The target is a C-methyltransferase domain-containing protein from a marine metagenome.

Target sequence: MKKINEYGNIEIPIDIDDSELIEATSKIHIHNLMNDGLLDSIDGKLQLTEKGQESLNRHYIDYQIDLLKLSKNLGDFYSYKINQLVKKVKGKAALYGASDTSKSFFAYIQNSGIDLECVIDDDIEKQKINYLGLQVISIDELNQFPIETIIIATIEFQDEIKHKTVEKFGDKYKIITLFNINGS

Starting minibinder sequence: NKEIRKKLKKRYKYMKKEKGDSKSVRIILEMALIMLLEGDFDEEVYELVERVVESRKLFKKLK

This is the structural model for those sequences.
């Protein structure tokens, strides 16, 4: 999509260093949109036609449908991953990672029968607040809880977290990485 | 295969840095990229991700 704030209702941020390329690209897009009947020039201003507004509305609906399809695929993926996780967990577990991302699959873990005791997060501010009904602790407090398994639920820093945990505790805990993004 | 995985990892890092209006959409895209990276490659899911990414760019520009 190109910048048309001079001609209508749509504003698009542009990189000032790319202004010549953006201007040339904009002329091509404006021409195509007008030729397709989606954009009109009225009193020197570009405006969406009724057809143009309908096309935009349909595109937005299609976008929402695609998001719903992705959400369904993610639900199936989470169910599969959690079913595998259930087979590996020993005793009570701690979840490593109190993030917005882990909220997306937290309910799948709770509904699986896995006994989550606490959440581990290195962020001191997160340690002051419960995370979805569970106490958030530092890794230094972990030995105060009856934990046998640590579930690494982070997407980033997985190897660093695993290495730090093994250095601190040796073989005391079973460590499971929920999502493996570094290859097989 | 290897080029596709490199592209997916690059998109994941980009999505992680991007600030947007919808945290939910960002998380959906991030985890869909993780699904493609970890599991058997699903072309239908890949096409959905690509369409959503392009539409999201479009709608951000229309703000």
């Amino acid at each position: 999509m190109k910048k048309i704030n001079e001609y209508g209702n749509i504003e698009i941020p542009i990189d000032i260093d790319d202004s010549e390329l953006i201007e040339a690209t904009s002329k091509i897009h404006i021409h195509n949109l007008m030729n397709d009947g989606l954009l009109d020039s009225i009193d020197g201003k570009l405006q969406l036609t009724e057809k143009g507004q309908e096309s935009l509305n349909r595109h937005y609906i299609d976008y929402q449908i695609d998001l719903l399809k992705l959400s369904k695929n993610l639900g199936d993926f989470y169910s599969y991953k959690i079913n595998q996780l259930v087979k590996k967990v020993k005793g009570k577990a701690a979840l490593y990672g109190a993030s917005d991302t882990s909220k997306s699959f937290f309910a799948y873990i709770q509904n699986s029968g896995i006994d989550l005791e606490c959440v581990i997060d290195d962020d001191i501010e997160k340690q002051k607040i419960n995370y979805l009904g569970l106490q958030v602790i530092s890794i230094d407090e972990l030995n105060q809880f009856p934990i046998e398994t640590i579930i690494i639920a982070t997407i980033e820093f997985q190897d660093e977290i695993k290495h730090k945990t093994v250095e601190k505790f040796g073989d005391k805990y079973k460590i499971i990485t929920l999502f493996n993004i570094n290859g097989s | 295969n290897k080029e596709i995985r490199k592209k997916l990892k690059k998109r994941y890092k980009y999505m992680k840095k991007e600030k947007g209006d919808s945290k939910s959409v960002r998380i959906i895209l991030e985890m869909a990229l993780i699904m493609l990276l970890e599991g058997d490659f699903d072309e239908e899911v890949y096409e959905l991700v690509e369409r959503v990414v392009e539409s999201r760019k479009l709608f951000k520009k229309l703000k």

All structures and binding outcomes here are computed predictions, and none comes from an experiment.

## Candidate 1

The binder's M31, on helix 2, lies against target residues L74, Y78, T101, I155 and F179, while its K57 has no steady partner. What happens to affinity when M31G+K57L is introduced?

Predicted affinity holds steady, and the starting design remains the baseline. G31 only grazes the target's L74 and Y78, and L57 stays unengaged. New polar contacts, from binder R26 to target D100 and binder E30 to target T101, may offset the lost packing.

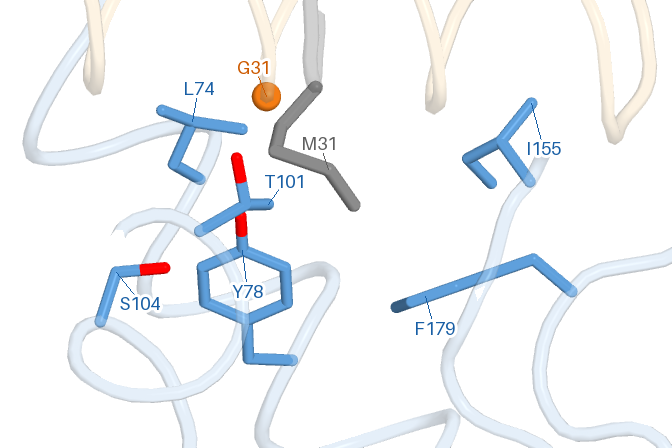
M31G near target L74, Y78, T101 and F179, with the old side chain gray, the new one orange and target residues blue. Throughout, dashed lines are the polar contacts of just the one model drawn; the description keeps to bonds found in a majority of the models.

## Candidate 2

On helix 3, the binder's S55 hydrogen-bonds to target H59 and rests on target Y63. Would changing it together with M31, in M31I+S55Q, compromise the binder's hold?

Yes, the predicted hold loosens. I31 gains the target's F77 but no longer reaches I155 or F179, and Q55 loses the hydrogen bond. Branching at 31 or extra bulk at 55 could be responsible.

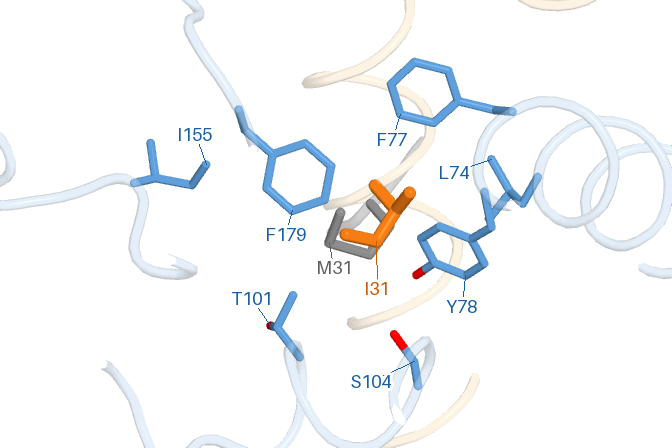
M31I among target L74, F77, Y78, T101, I155 and F179.

## Candidate 3

The binder's I27 sits against target D100 and T101, its S55 bonds to target H59, and its terminal K63 is free. Is I27H+S55L+K63M likely to harm binding?

Yes, and the predicted harm is large. H27 trades its partners for a hydrogen bond to target S104, L55 cannot bond to target H59, and M63 skims target Y60. Displacement from the target's D100 loop may contribute, as may another large residue at 55.

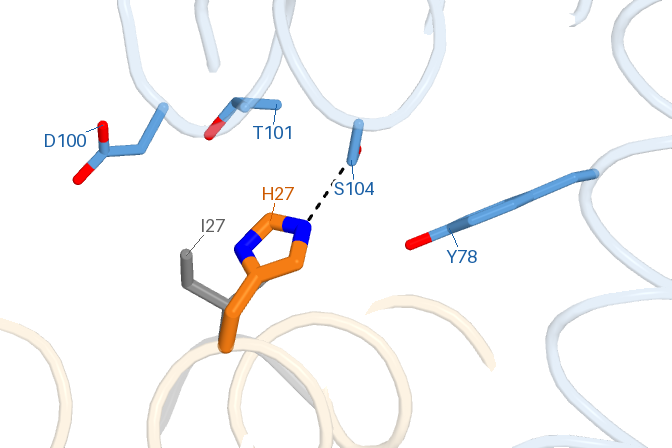
I27H beside target Y78, D100, T101 and S104.

## Candidate 4

The binder's E38 forms a salt bridge with target K81 and a hydrogen bond to the backbone of target N180. Its L48 meets target D66, K69 and L70, and its R56 brushes target Y63. What does E38D+L48T+R56S mean for binding?

Predicted binding is enhanced, and this becomes the baseline. D38 keeps both polar links and adds contact with target F77, while T48 still meets target D66 and L70, and S56 hardly touches anything. The shorter acid may fit more snugly, but the credit cannot be assigned to any one change.

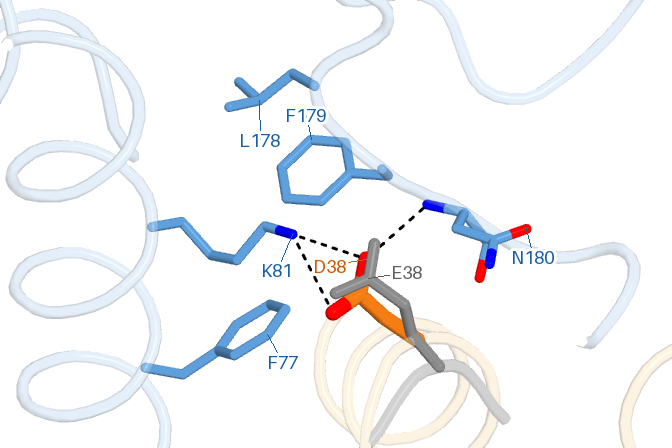
E38D with target F77, K81, F179 and N180.

## Candidate 5

The binder's S22 lies in a loop with no steady partner, and its S55 still bonds to target H59. Does S22P+S55G strengthen binding?

No, predicted binding stays about the same, so the baseline stands. P22 makes no lasting contact, and G55 gives up the hydrogen bond and most of its contact with target Y63. That bond therefore looks dispensable, and small size may matter more at 55.

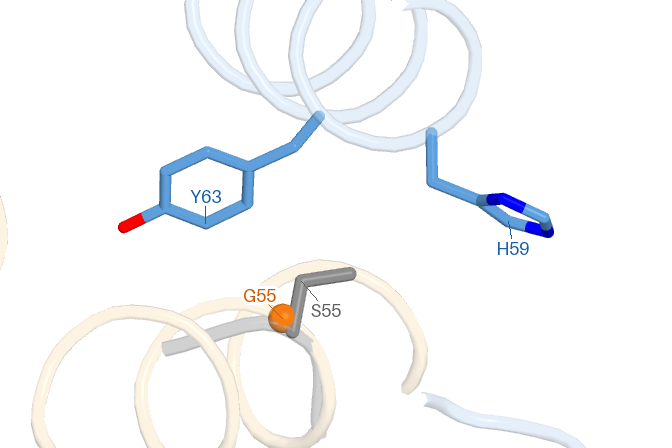
S55G facing target H59 and Y63.

## Candidate 6

The binder's L37 leans on target I181, and its V49 on target L70. How does L37K+V49L alter recognition?

Predicted recognition worsens. Both contacts survive, and K37 even bonds to the backbone of target I181. However, binder R5 loses target I181 and G183, and binder Y12 loses target I155. Loosening of helix 1 may outweigh the new bond.

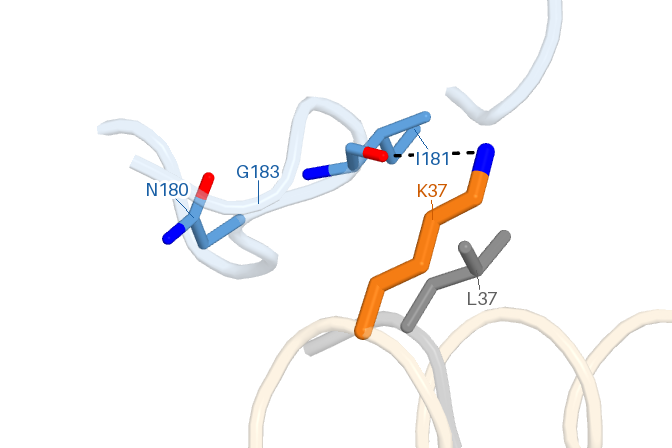
L37K near target N180, I181 and G183.

## Candidate 7

The binder's I34 nestles against target I155, F179 and I181, and its L37 also touches I181. Its V52 meets target Y63, D66 and L67. What happens to affinity with I34T+L37A+V52N?

Predicted affinity falls sharply, and the model cannot place the binder with confidence. Hydrophobic side chains on two helices have become smaller or more polar, which probably weakens two anchoring patches at once.

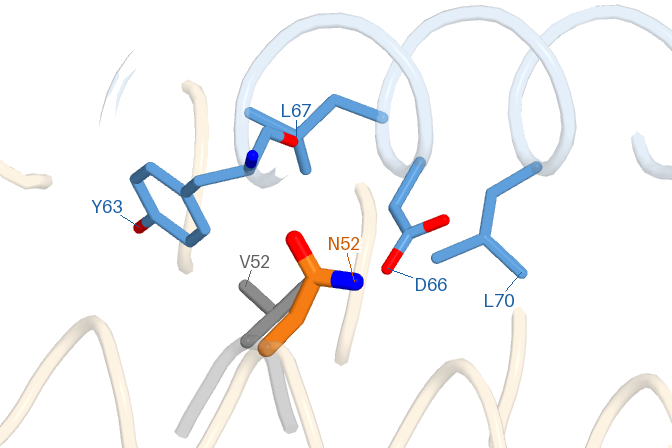
V52N with target Y63, D66, L67 and L70.

## Candidate 8

The binder's D38 contacts target F77, K81 and N180, and its T48 contacts target D66 and L70. Would D38E+T48I compromise the hold?

Unlikely; the predicted hold stays the same, and the baseline is kept. E38 preserves both polar links, and I48 adds target K69. Either acid seems to serve at 38. This hints that R56S mattered in candidate 4, although it is never tested alone.

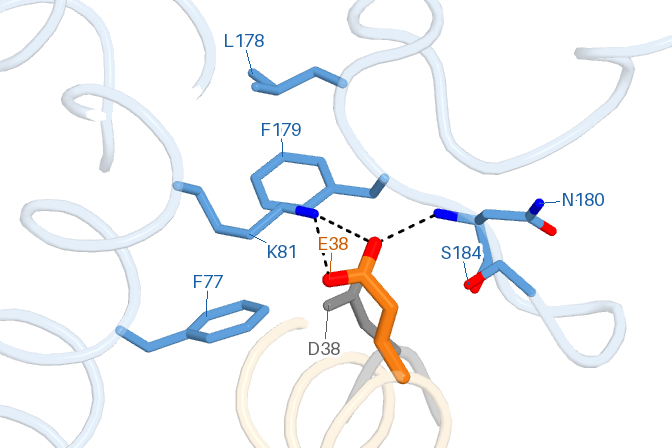
D38E beside target F77, K81, F179 and N180.

## Candidate 9

The binder's M35 spans target N73, L74 and F77, its L37 touches target I181, and its L62 touches target L56. Is M35F+L37I+L62A likely to be harmful?

No, it is predicted to be neutral, and it is not carried forward. F35 retains only target F77, I37 stays on target I181, and A62 loses its partner. Isoleucine plausibly does the same hydrophobic job as leucine, and the lost contacts appear to cost little.

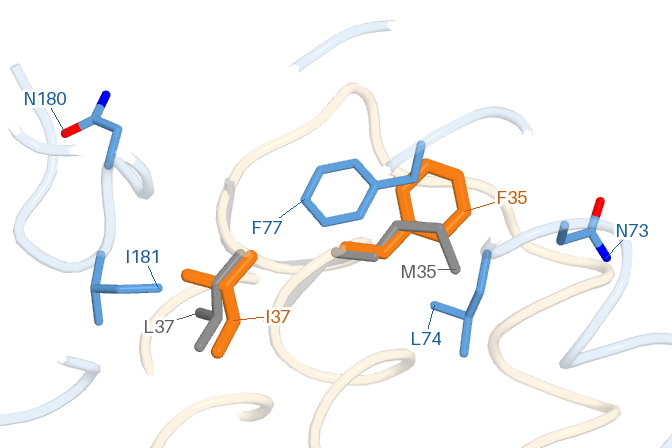
M35F+L37I with target N73, L74, F77 and I181.

## Candidate 10

In the baseline, the binder's M31 reaches target L74, Y78, T101 and F179, and its S55 meets target H59 and Y63. What is the consequence of M31V+S55V?

Predicted binding is reduced. V31 picks up the target's F77 but loses T101 and F179, while V55 keeps only target Y63. Since glycine is tolerated at both positions, poorly fitting branched side chains are a likelier cause than lost contacts alone. Which position suffers remains open.

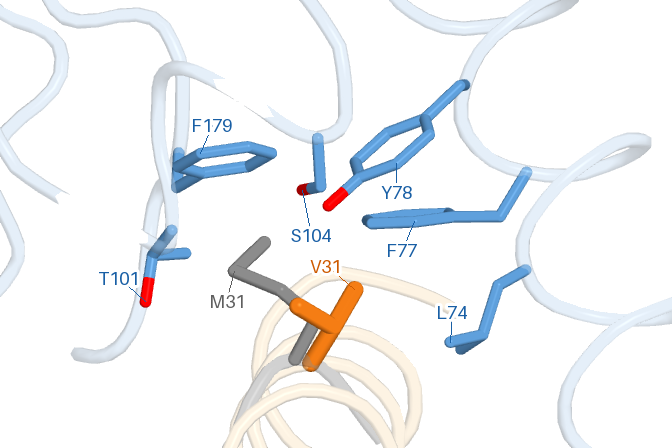
M31V among target L74, F77, Y78, T101 and F179.

## Candidate 11

The binder's M31 occupies that same largely hydrophobic patch, while its K61 has no steady partner. Does M31K+K61D strengthen binding?

No, predicted binding weakens. K31 keeps the target's L74 and Y78 and gains S104, but leaves T101 and F179. D61 stays out of contact. A charge in such oily surroundings is probably costly, though the second change cannot be excluded.

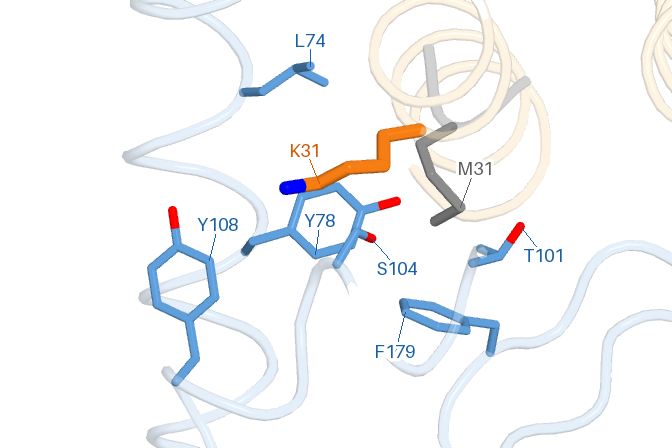
M31K with target L74, Y78, T101, S104 and F179.

## Candidate 12

The binder's M35 covers target N73, L74 and F77, its V49 meets target L70, and its L62 meets target L56. How does M35G+V49T+L62K alter recognition?

Predicted recognition is about as good, although the pose shifts, and the baseline stays. The backbone of G35 bonds to target Y78, T49 scarcely reaches target L70, and K62 is unengaged. New hydrogen bonds from binder K16 and E30 to target T101 may compensate.

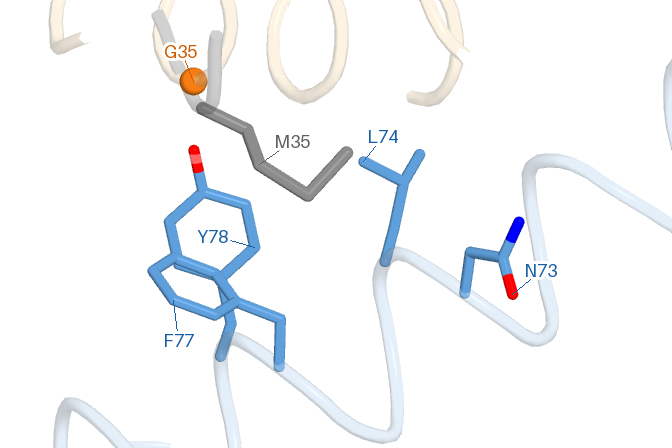
M35G near target N73, L74, F77 and Y78.

## Candidate 13

The binder's L29 just grazes target L70, and its M35 lies on target N73, L74 and F77. What happens to affinity with L29K+M35L?

Predicted affinity falls. Neither new residue holds a steady contact, and binder V25 and I28 lose target L67 and L74, respectively. Because 35 tolerates even glycine, L29K may be unsettling helix 2, though leucine could also fit badly at 35.

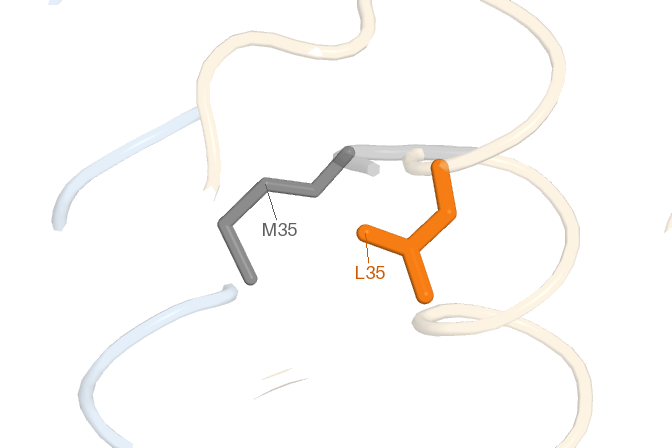
M35L, with the old binder overlaid on the new pose and no target residue near enough to draw.

## Candidate 14

Neither K61 nor K63, at the binder's C-terminus, has a steady partner. Would K61R+K63I compromise the hold?

Unlikely; the predicted hold is about the same, so the baseline remains. R61 brushes target K3, and I63 settles on target Y60. A contact at a helix end, which can fray, may be worth little.

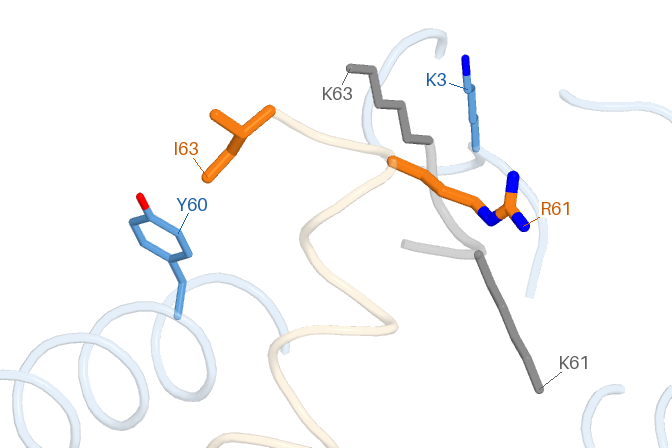
K61R+K63I near target K3 and Y60, with the old binder overlaid on the new pose.

## Candidate 15

The binder's A32 lightly touches target L70 and L74, its D38 pairs with target K81, and its T48 meets target D66 and L70. Is A32M+D38E+T48I likely to be harmful?

No, it is predicted to be neutral, and the baseline is unchanged. E38 and I48 behave as in candidate 8. M32 now presses on target L70, N73 and L74, but binder I28 loses target L67 and L74, so methionine seems to redistribute the packing without improving it.

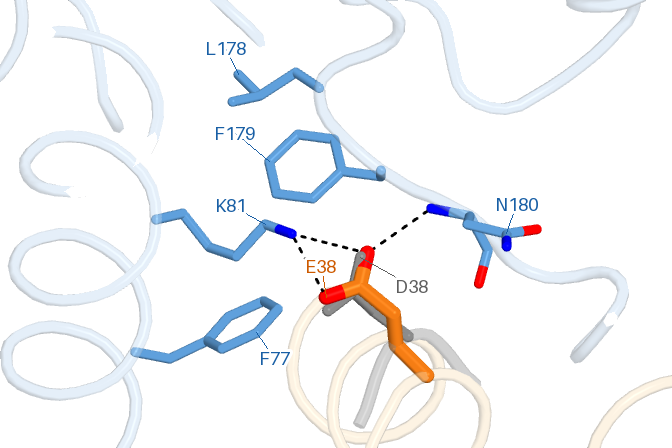
D38E with target F77, K81, F179 and N180.

## Candidate 16

The binder's I28 sits on target L67, L70 and L74. Its E44 and R51 form salt bridges with target K69 and D66, respectively. What does I28L+E44D+R51L mean for binding?

Predicted binding is greatly reduced. L28 keeps the target's three leucines and adds S71, but both salt bridges vanish: D44 apparently falls short, and L51 has no charge. Losing these pairs is a plausible cause, though L28 may also disturb helix 2, where M31 and I34 lose contacts.

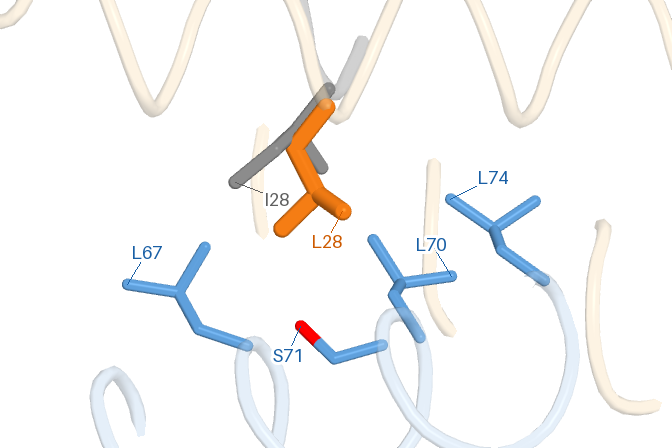
I28L among target L67, L70, S71 and L74.

## Candidate 17

The binder's K7, on helix 1, and its terminal K63 both lack steady partners. Does K7M+K63Q strengthen binding?

Yes, predicted binding strengthens, and this becomes the baseline. Neither new residue holds a contact, so direct interactions do not explain the gain. Elsewhere, binder R5, K9 and E30 gain target N182, I181 and T101, respectively, while binder K23 and I27 leave target D100. The binder may simply sit a little differently.

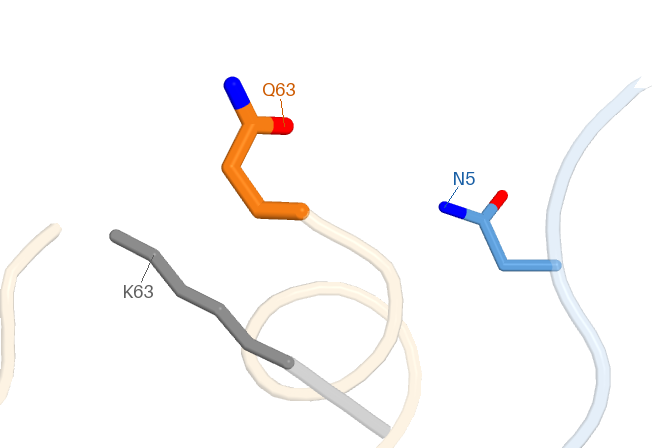
K63Q near target N5, with the old binder overlaid on the new pose.

## What the target asks of a binder

The best design carries K7M+E38D+L48T+R56S+K63Q. It is predicted to bind far better than the starting design, and its interface is modelled with confidence.

Final sequence: NKEIRKMLKKRYKYMKKEKGDSKSVRIILEMALIMLLDGDFDEEVYETVERVVESSKLFKKLQ

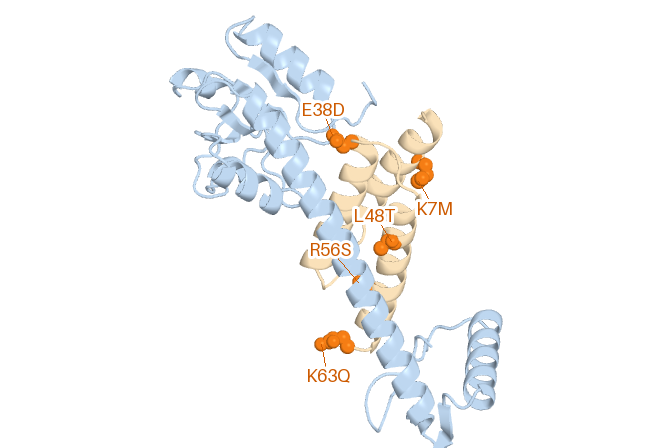
The final complex, with the target pale blue, the binder pale orange and the side chains that differ from the start as orange spheres.

The predictions favor a hydrophobic face on helices 2 and 3. Binder V25, I28, V49 and V52 cover target L67 and L70, while I34 and L37 meet target I155, F179 and I181. Methionine suits 31, against target L74 and Y78; glycine is tolerated there, but candidates with branched or charged replacements fare worse.

Around that face, they favor an acid at 38 for target K81 and the N180 backbone, glutamate at 44 for target K69, and arginine at 51 for target D66. A small residue suits 55, opposite target H59 and Y63, whereas 48 and 62 are more forgiving.

They argue against making 34 and 52 polar, putting lysine at 29, 31 or 37, enlarging 55, or removing both salt bridges to target D66 and K69. Since every candidate combines changes, each of these preferences remains an inference.